The site on this archaeal ADP-ribose pyrophosphatase posed a problem of mixed chemistry. Arginines, asparagines and exposed backbone offered polar partners, while valines, tyrosines and a proline offered nonpolar surface close beside them. A binder had to cover the nonpolar parts without leaving buried polar groups unpaired.

Target sequence: MEHQRPRITAAVLVEKDGKFLLAERNKQNYNGYWVIPGGGVQFGETLKDAAVRELKEETNIDADIIKQICYKEIINVPGNYHSIVFYYLAKPKNNNIKAKGDVSQAKFFSIEEIKKLKIAESVELVLKEAGFWK

Starting nanobody: QVQLQESGGGLVQPGGSLRLSCAASGSISSIYSMGWYRQVPGKERELVATINNSGITNFADSARGRFTISRGNAKNTVYLQMNNLKPEDTAVYYCWSRDKGPDGLPTWGQGTQVTVSS

Predicted complex (target, then binder):
Amino acid sequence: MEHQRPRITAAVLVEKDGKFLLAERNKQNYNGYWVIPGGGVQFGETLKDAAVRELKEETNIDADIIKQICYKEIINVPGNYHSIVFYYLAKPKNNNIKAKGDVSQAKFFSIEEIKKLKIAESVELVLKEAGFWK
Amino acid sequence: QVQLQESGGGLVQPGGSLRLSCAASGSISSIYSMGWYRQVPGKERELVATINNSGITNFADSARGRFTISRGNAKNTVYLQMNNLKPEDTAVYYCWSRDKGPDGLPTWGQGTQVTVSS
């Protein structure tokens, strides 16, 4: 029996002019959530490289990482899910947004706009940790 | 996008069996785990069983020993075998998936009715 292990994931909060890049995931029958772009760390890949790669794959945005904001442990053993996610703050290098893969839309939002969206819990937490949430 | 389609619900007598199927389509490579929840009207959805990409399963106490969960040869189909059904198993059964993204976001199927009645 192989031992079950947590997933290691990385995500990046891209900030430009007081707005933040979010991506809409898992849209089906209007059930989609807006999230900070990110995904799994591949073997041999650093956390920062994974964050930037996932951002590019999901939104077509390149970004320069500024700092690590925080990490979060998402543990749901009954639901067969365990993820350790590392969040970074970054500035975009381009404005050519194009939603790809599992992302249906990607867009920059102000804090006021984010409060009106259906967001993953991590979005508010990370924005608070980074000092942007009022 | 991941879409989930349930089948196999219906009416069955107490003590009987049913096999539910859930077929995933779309961005199936983004699925981390799949499973089944059920909902009795007026109550919250409750976990029944889950299976992840490594084949590790989990069951609610009410299902343990009576239900089994398995995956089809392709990783895009999940089955719930329900044996020795009781009237209290009557519910809408929802296929459910959790994605590989950092937040593990859920996707829900439309549901299939299971009714256990004589």

Residues were numbered sequentially along each chain, not by an antibody scheme. Every structure and binding outcome here was predicted by a model, and none was measured experimentally. Each round made one mutation in the template, the best design up to that point, and was compared with it.

Round 1 made P102L in CDR3, and the design ranked lower. The proline had nestled against target T9, G38, G39 and V85, with its backbone hydrogen-bonded to target Y81. With leucine, the model could not place the binder reliably. A compact ring that restrains the loop may have suited this spot better than a longer, flexible side chain.

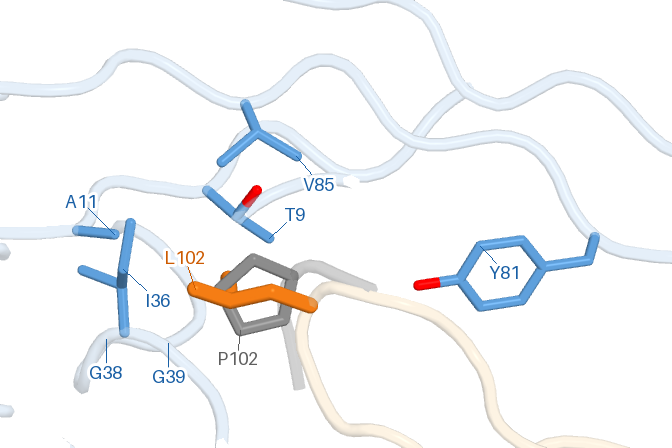
P102L near target T9, G38, G39, Y81 and V85, with the old side chain gray, the new one orange and target residues blue. Here and below, any dashes link polar atoms that lie close in one sampled model; some don't hold up in repeat predictions, and the text doesn't count them.

In round 2, D99Y in CDR3 gave a poorer predicted binder. The aspartate had touched and hydrogen-bonded to target N26. The tyrosine variant had no dependable binding geometry, so a poor fit of the bulky ring in these polar surroundings was only a guess.

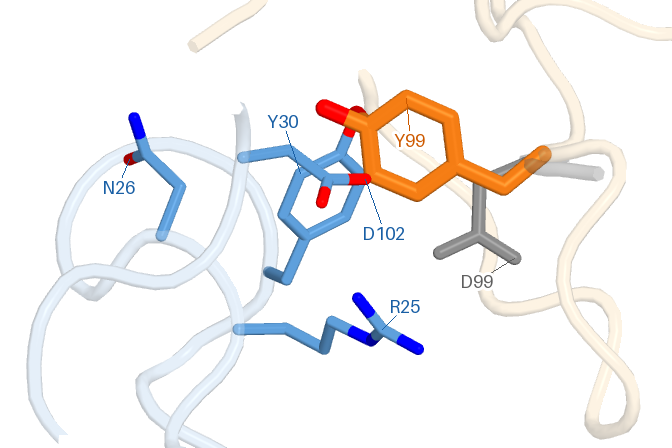
D99Y beside target R25, N26 and D102.

I56N, the CDR2 mutation of round 3, was predicted to be neutral and was not kept. Like isoleucine, asparagine rested against target Q4 and bonded to target N80 through its backbone. At this size, polarity seemed to matter little.

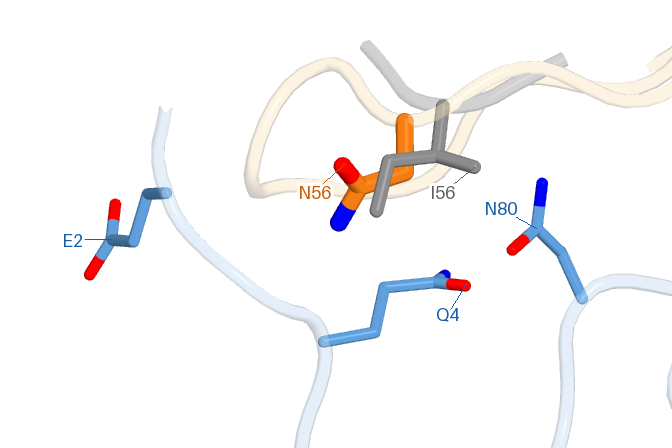
I56N with target E2, Q4 and N80.

Round 4 tried I56Y, which ranked higher and became the template. Tyrosine kept the contacts with target Q4 and N80 and also reached target H3, lying against it and hydrogen-bonding to its backbone. That reach along the target's N-terminus plausibly helped. Elsewhere, binder P106 gained a backbone bond to target N26, while binder D99 lost its bond there.

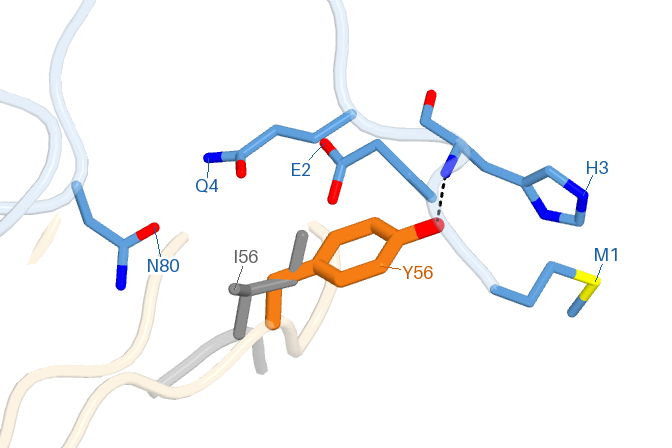
I56Y alongside target E2, H3, Q4 and N80.

With L105Y in CDR3, round 5, predicted binding was weaker. Leucine had lain against target R25 and Y33, whereas tyrosine touched only Y33. Binder Q1 and S27 also lost hydrogen bonds to target D102, suggesting that the larger ring shifted the binder's seating.

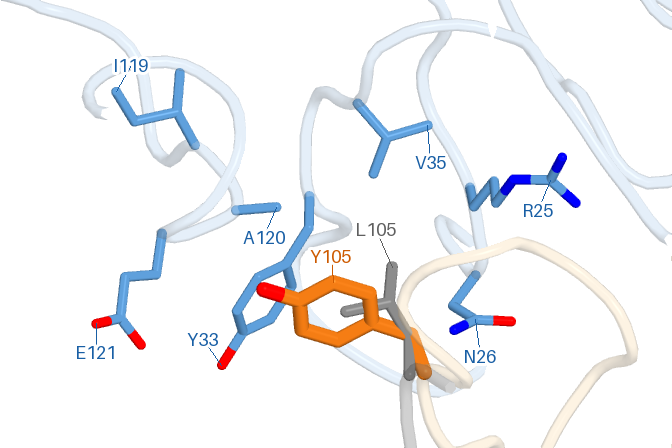
L105Y among target R25, N26, Y33 and V35.

Round 6 introduced R98I in CDR3, and the design ranked far higher, becoming the new template. Both side chains leaned on target Y81, so that contact alone did not explain the gain. Isoleucine may have covered the ring without the cost of partly burying a positive charge. Binder S30, T50 and D99 gained contacts, while Q1 lost hydrogen bonds.

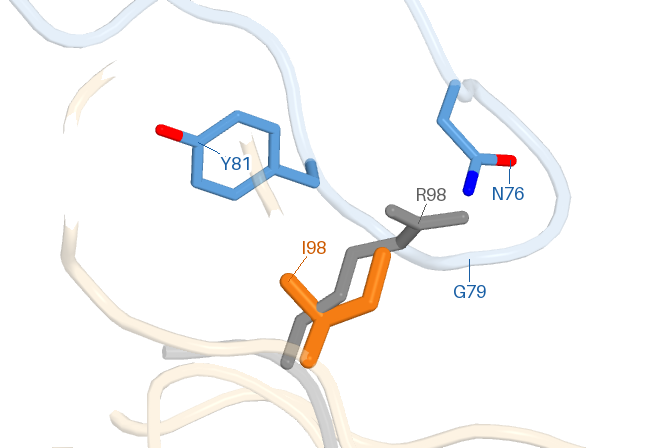
R98I next to target N76, G79 and Y81.

S33Y in CDR1, round 7, was predicted to be strongly deleterious. Serine had hydrogen-bonded to the backbone of target G79. Tyrosine instead bonded to the backbone of target N80 and pressed against N80 and Y81, but binder T50 and N52 lost contacts with target P78 and N80. The ring appeared to crowd CDR2 away from this stretch.

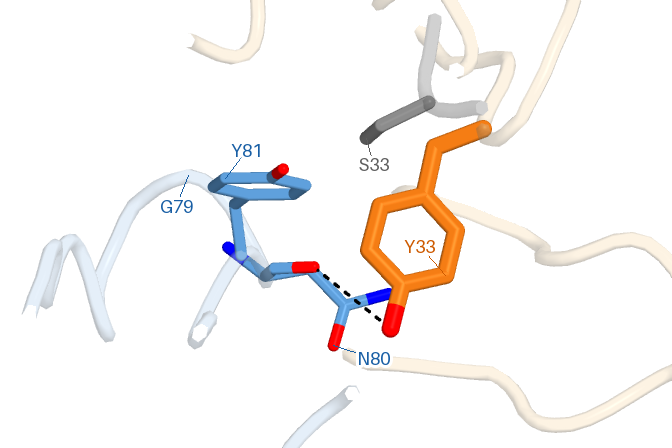
S33Y facing target G79, N80 and Y81.

In round 8, T50F in CDR2 made the design less likely to bind, by the model. Threonine had hydrogen-bonded to target N80 and the backbone of target P78. Phenylalanine covered P78, G79 and N80 but made none of those bonds, and binder N52 and Y56 lost contacts too. Nonpolar bulk was apparently a poor exchange for a well-placed hydroxyl.

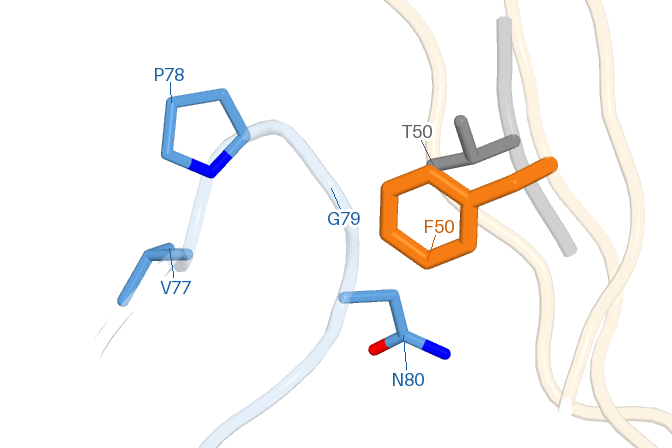
T50F against target P78, G79 and N80.

Round 9 made S33I, which ranked lower. Isoleucine gave up the bond to target G79 in exchange for contact with target N80 and Y81. Binder T50 and N52 lost the same contacts as with tyrosine, supporting the inference that position 33 needed a small polar residue.

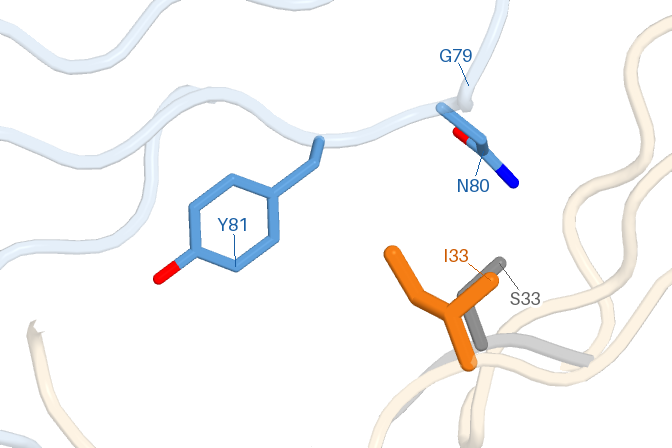
S33I with target G79, N80 and Y81.

D99G followed in round 10, and predicted binding was weaker. In this template, the aspartate formed a salt bridge with target R25 and touched target N26. Glycine did neither and only grazed target Y81. Binder P102 and L105 also lost contacts, perhaps because the loop had lost an anchor.

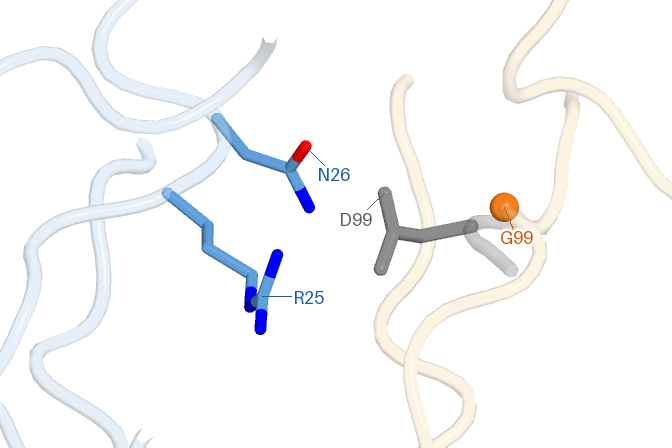
D99G near target R25 and N26.

Round 11 tested D99N, a poorer predicted binder. Asparagine hydrogen-bonded to target N26 and D102 but could not form the salt bridge with R25, and binder P102 lost contact with target G39. Since the two side chains were nearly the same shape, the result pointed to the value of the negative charge.

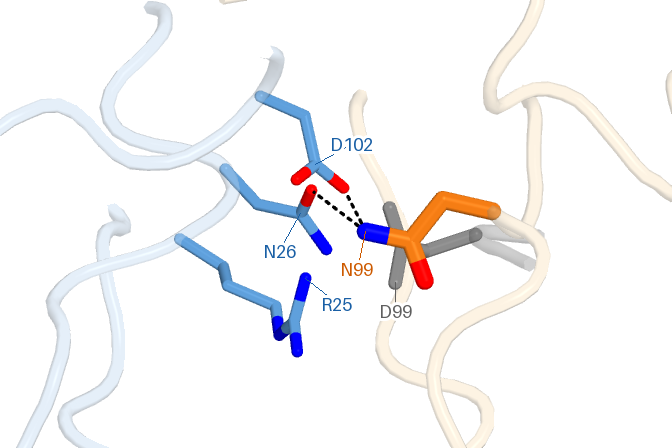
D99N among target R25, N26 and D102.

P106E in CDR3, round 12, was predicted to be beneficial and was carried forward. Proline had only brushed target N26. Glutamate bonded to N26 through its backbone and also hydrogen-bonded to target N76. Replacing proline both freed a backbone NH and added a polar side chain, and either could have helped. Binder V2, S29 and N52 gained hydrogen bonds, while T50 and L105 lost backbone bonds.

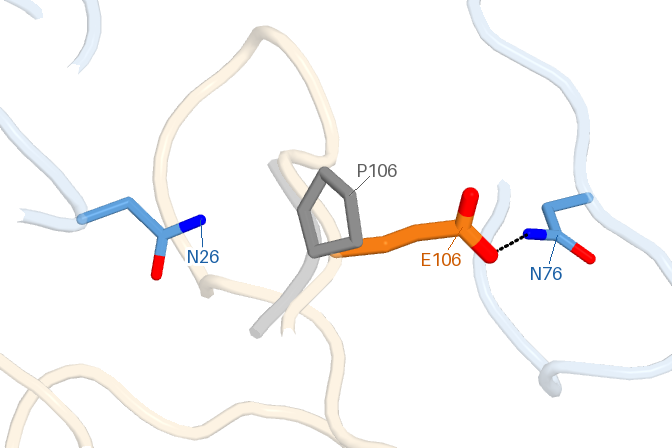
P106E with target N26 and N76.

In round 13, Y56S ranked much lower. The tyrosine had by then been bonding to the backbone of target E2 and resting on target Q4. Serine kept only the backbone bond to target N80, and binder N52 lost its bonds to Q4 and N80. Serine was probably too short to reach the N-terminal segment.

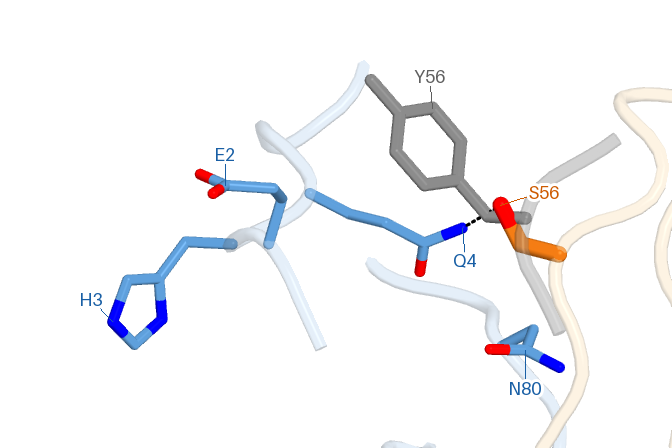
Y56S beside target E2, H3, Q4 and N80.

Round 14 made L105W, and predicted binding was much weaker. Leucine had touched target N26 and Y33, while tryptophan kept Y33 but traded N26 for target K118. Binder P102 lost contact with target T9 and G39. As with tyrosine, a large ring here seemed to unsettle contacts beyond its own.

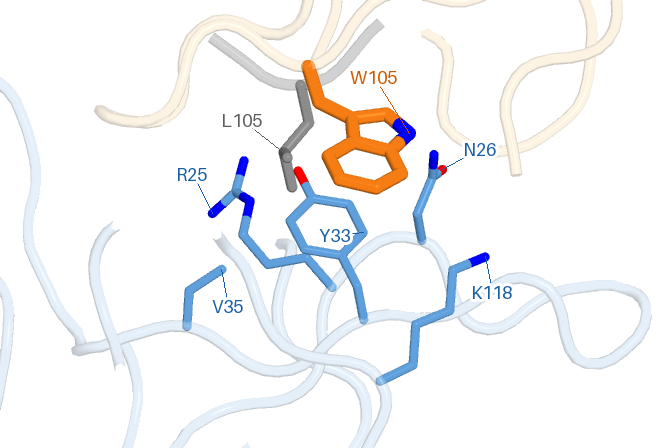
L105W near target N26, Y33 and K118.

D103L in CDR3, round 15, left the design far less likely to bind, by the model. Aspartate had sat against target A120 and hydrogen-bonded to target S122. Leucine's side chain could not make that bond, and the model found no convincing arrangement for the complex. A polar anchor may have been needed despite the nonpolar neighbours.

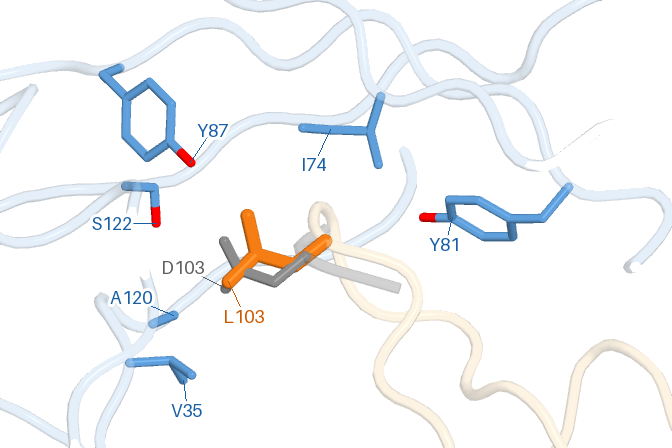
D103L surrounded by target V35, I74, Y87, A120 and S122.

Y56K, in round 16, produced a much poorer predicted binder. Lysine still touched target Q4 but lost the bonds to target E2 and N80, and binder N52 again lost its hydrogen bonds. Length alone was evidently not enough, and tyrosine's rigid ring and hydroxyl may both have mattered.

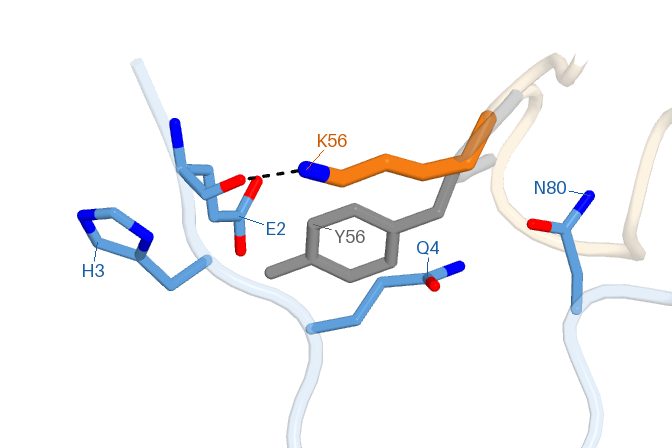
Y56K facing target E2, H3, Q4 and N80.

Round 17 made I98G, which ranked far lower. Isoleucine had fitted against target N76 and Y81, whereas glycine held no lasting contact. Binder P102 and G104 lost backbone bonds to target S83 and Y81, respectively. Together with R98I, this suggested that the position needed nonpolar bulk as well as freedom from charge.

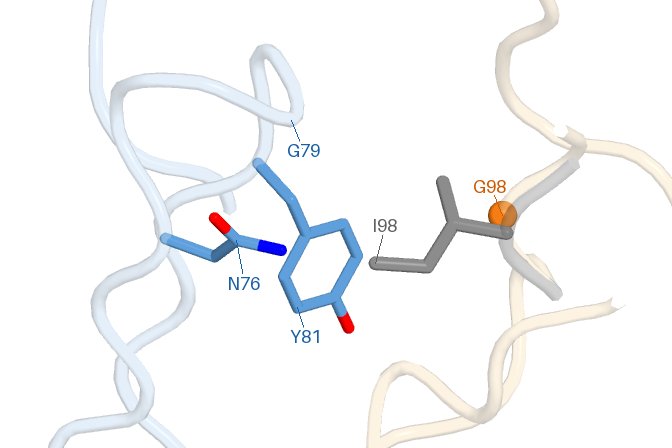
I98G with target N76, G79 and Y81.

The best design carried I56Y, R98I and P106E. It ranked far higher than the starting nanobody, and the model was confident in its interface.

Final nanobody: QVQLQESGGGLVQPGGSLRLSCAASGSISSIYSMGWYRQVPGKERELVATINNSGYTNFADSARGRFTISRGNAKNTVYLQMNNLKPEDTAVYYCWSIDKGPDGLETWGQGTQVTVSS

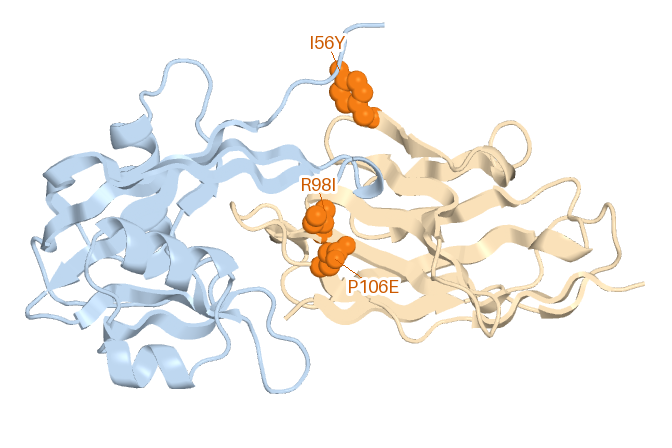
The whole final complex, with the target pale blue, the binder pale orange and side chains that differ from the start shown as orange spheres.

For this target, the predictions favored a binder whose CDR3 combined compact nonpolar residues with specific polar anchors. Binder position 98 did best with isoleucine against target Y81, position 102 with proline by target G38 and G39, and position 105 with leucine against target Y33. The preferred polar residues were aspartate at 99 opposite target R25, aspartate at 103 by target S122, and glutamate at 106 between target N26 and N76. Outside CDR3, the model favored small hydroxyl side chains at binder positions 33 and 50, bonding to target P78 through N80, and tyrosine at 56 reaching the target's N-terminus.

The predictions argued against bulky residues at 33 and 50, aromatic rings at 105, arginine or glycine at 98, serine or lysine at 56, leucine at 102 or 103, and loss of the charge at 99. New contacts at a mutated position often came with losses elsewhere, so the favored side chains were those that suited their own spot while leaving most of the surrounding hydrogen-bond network in place.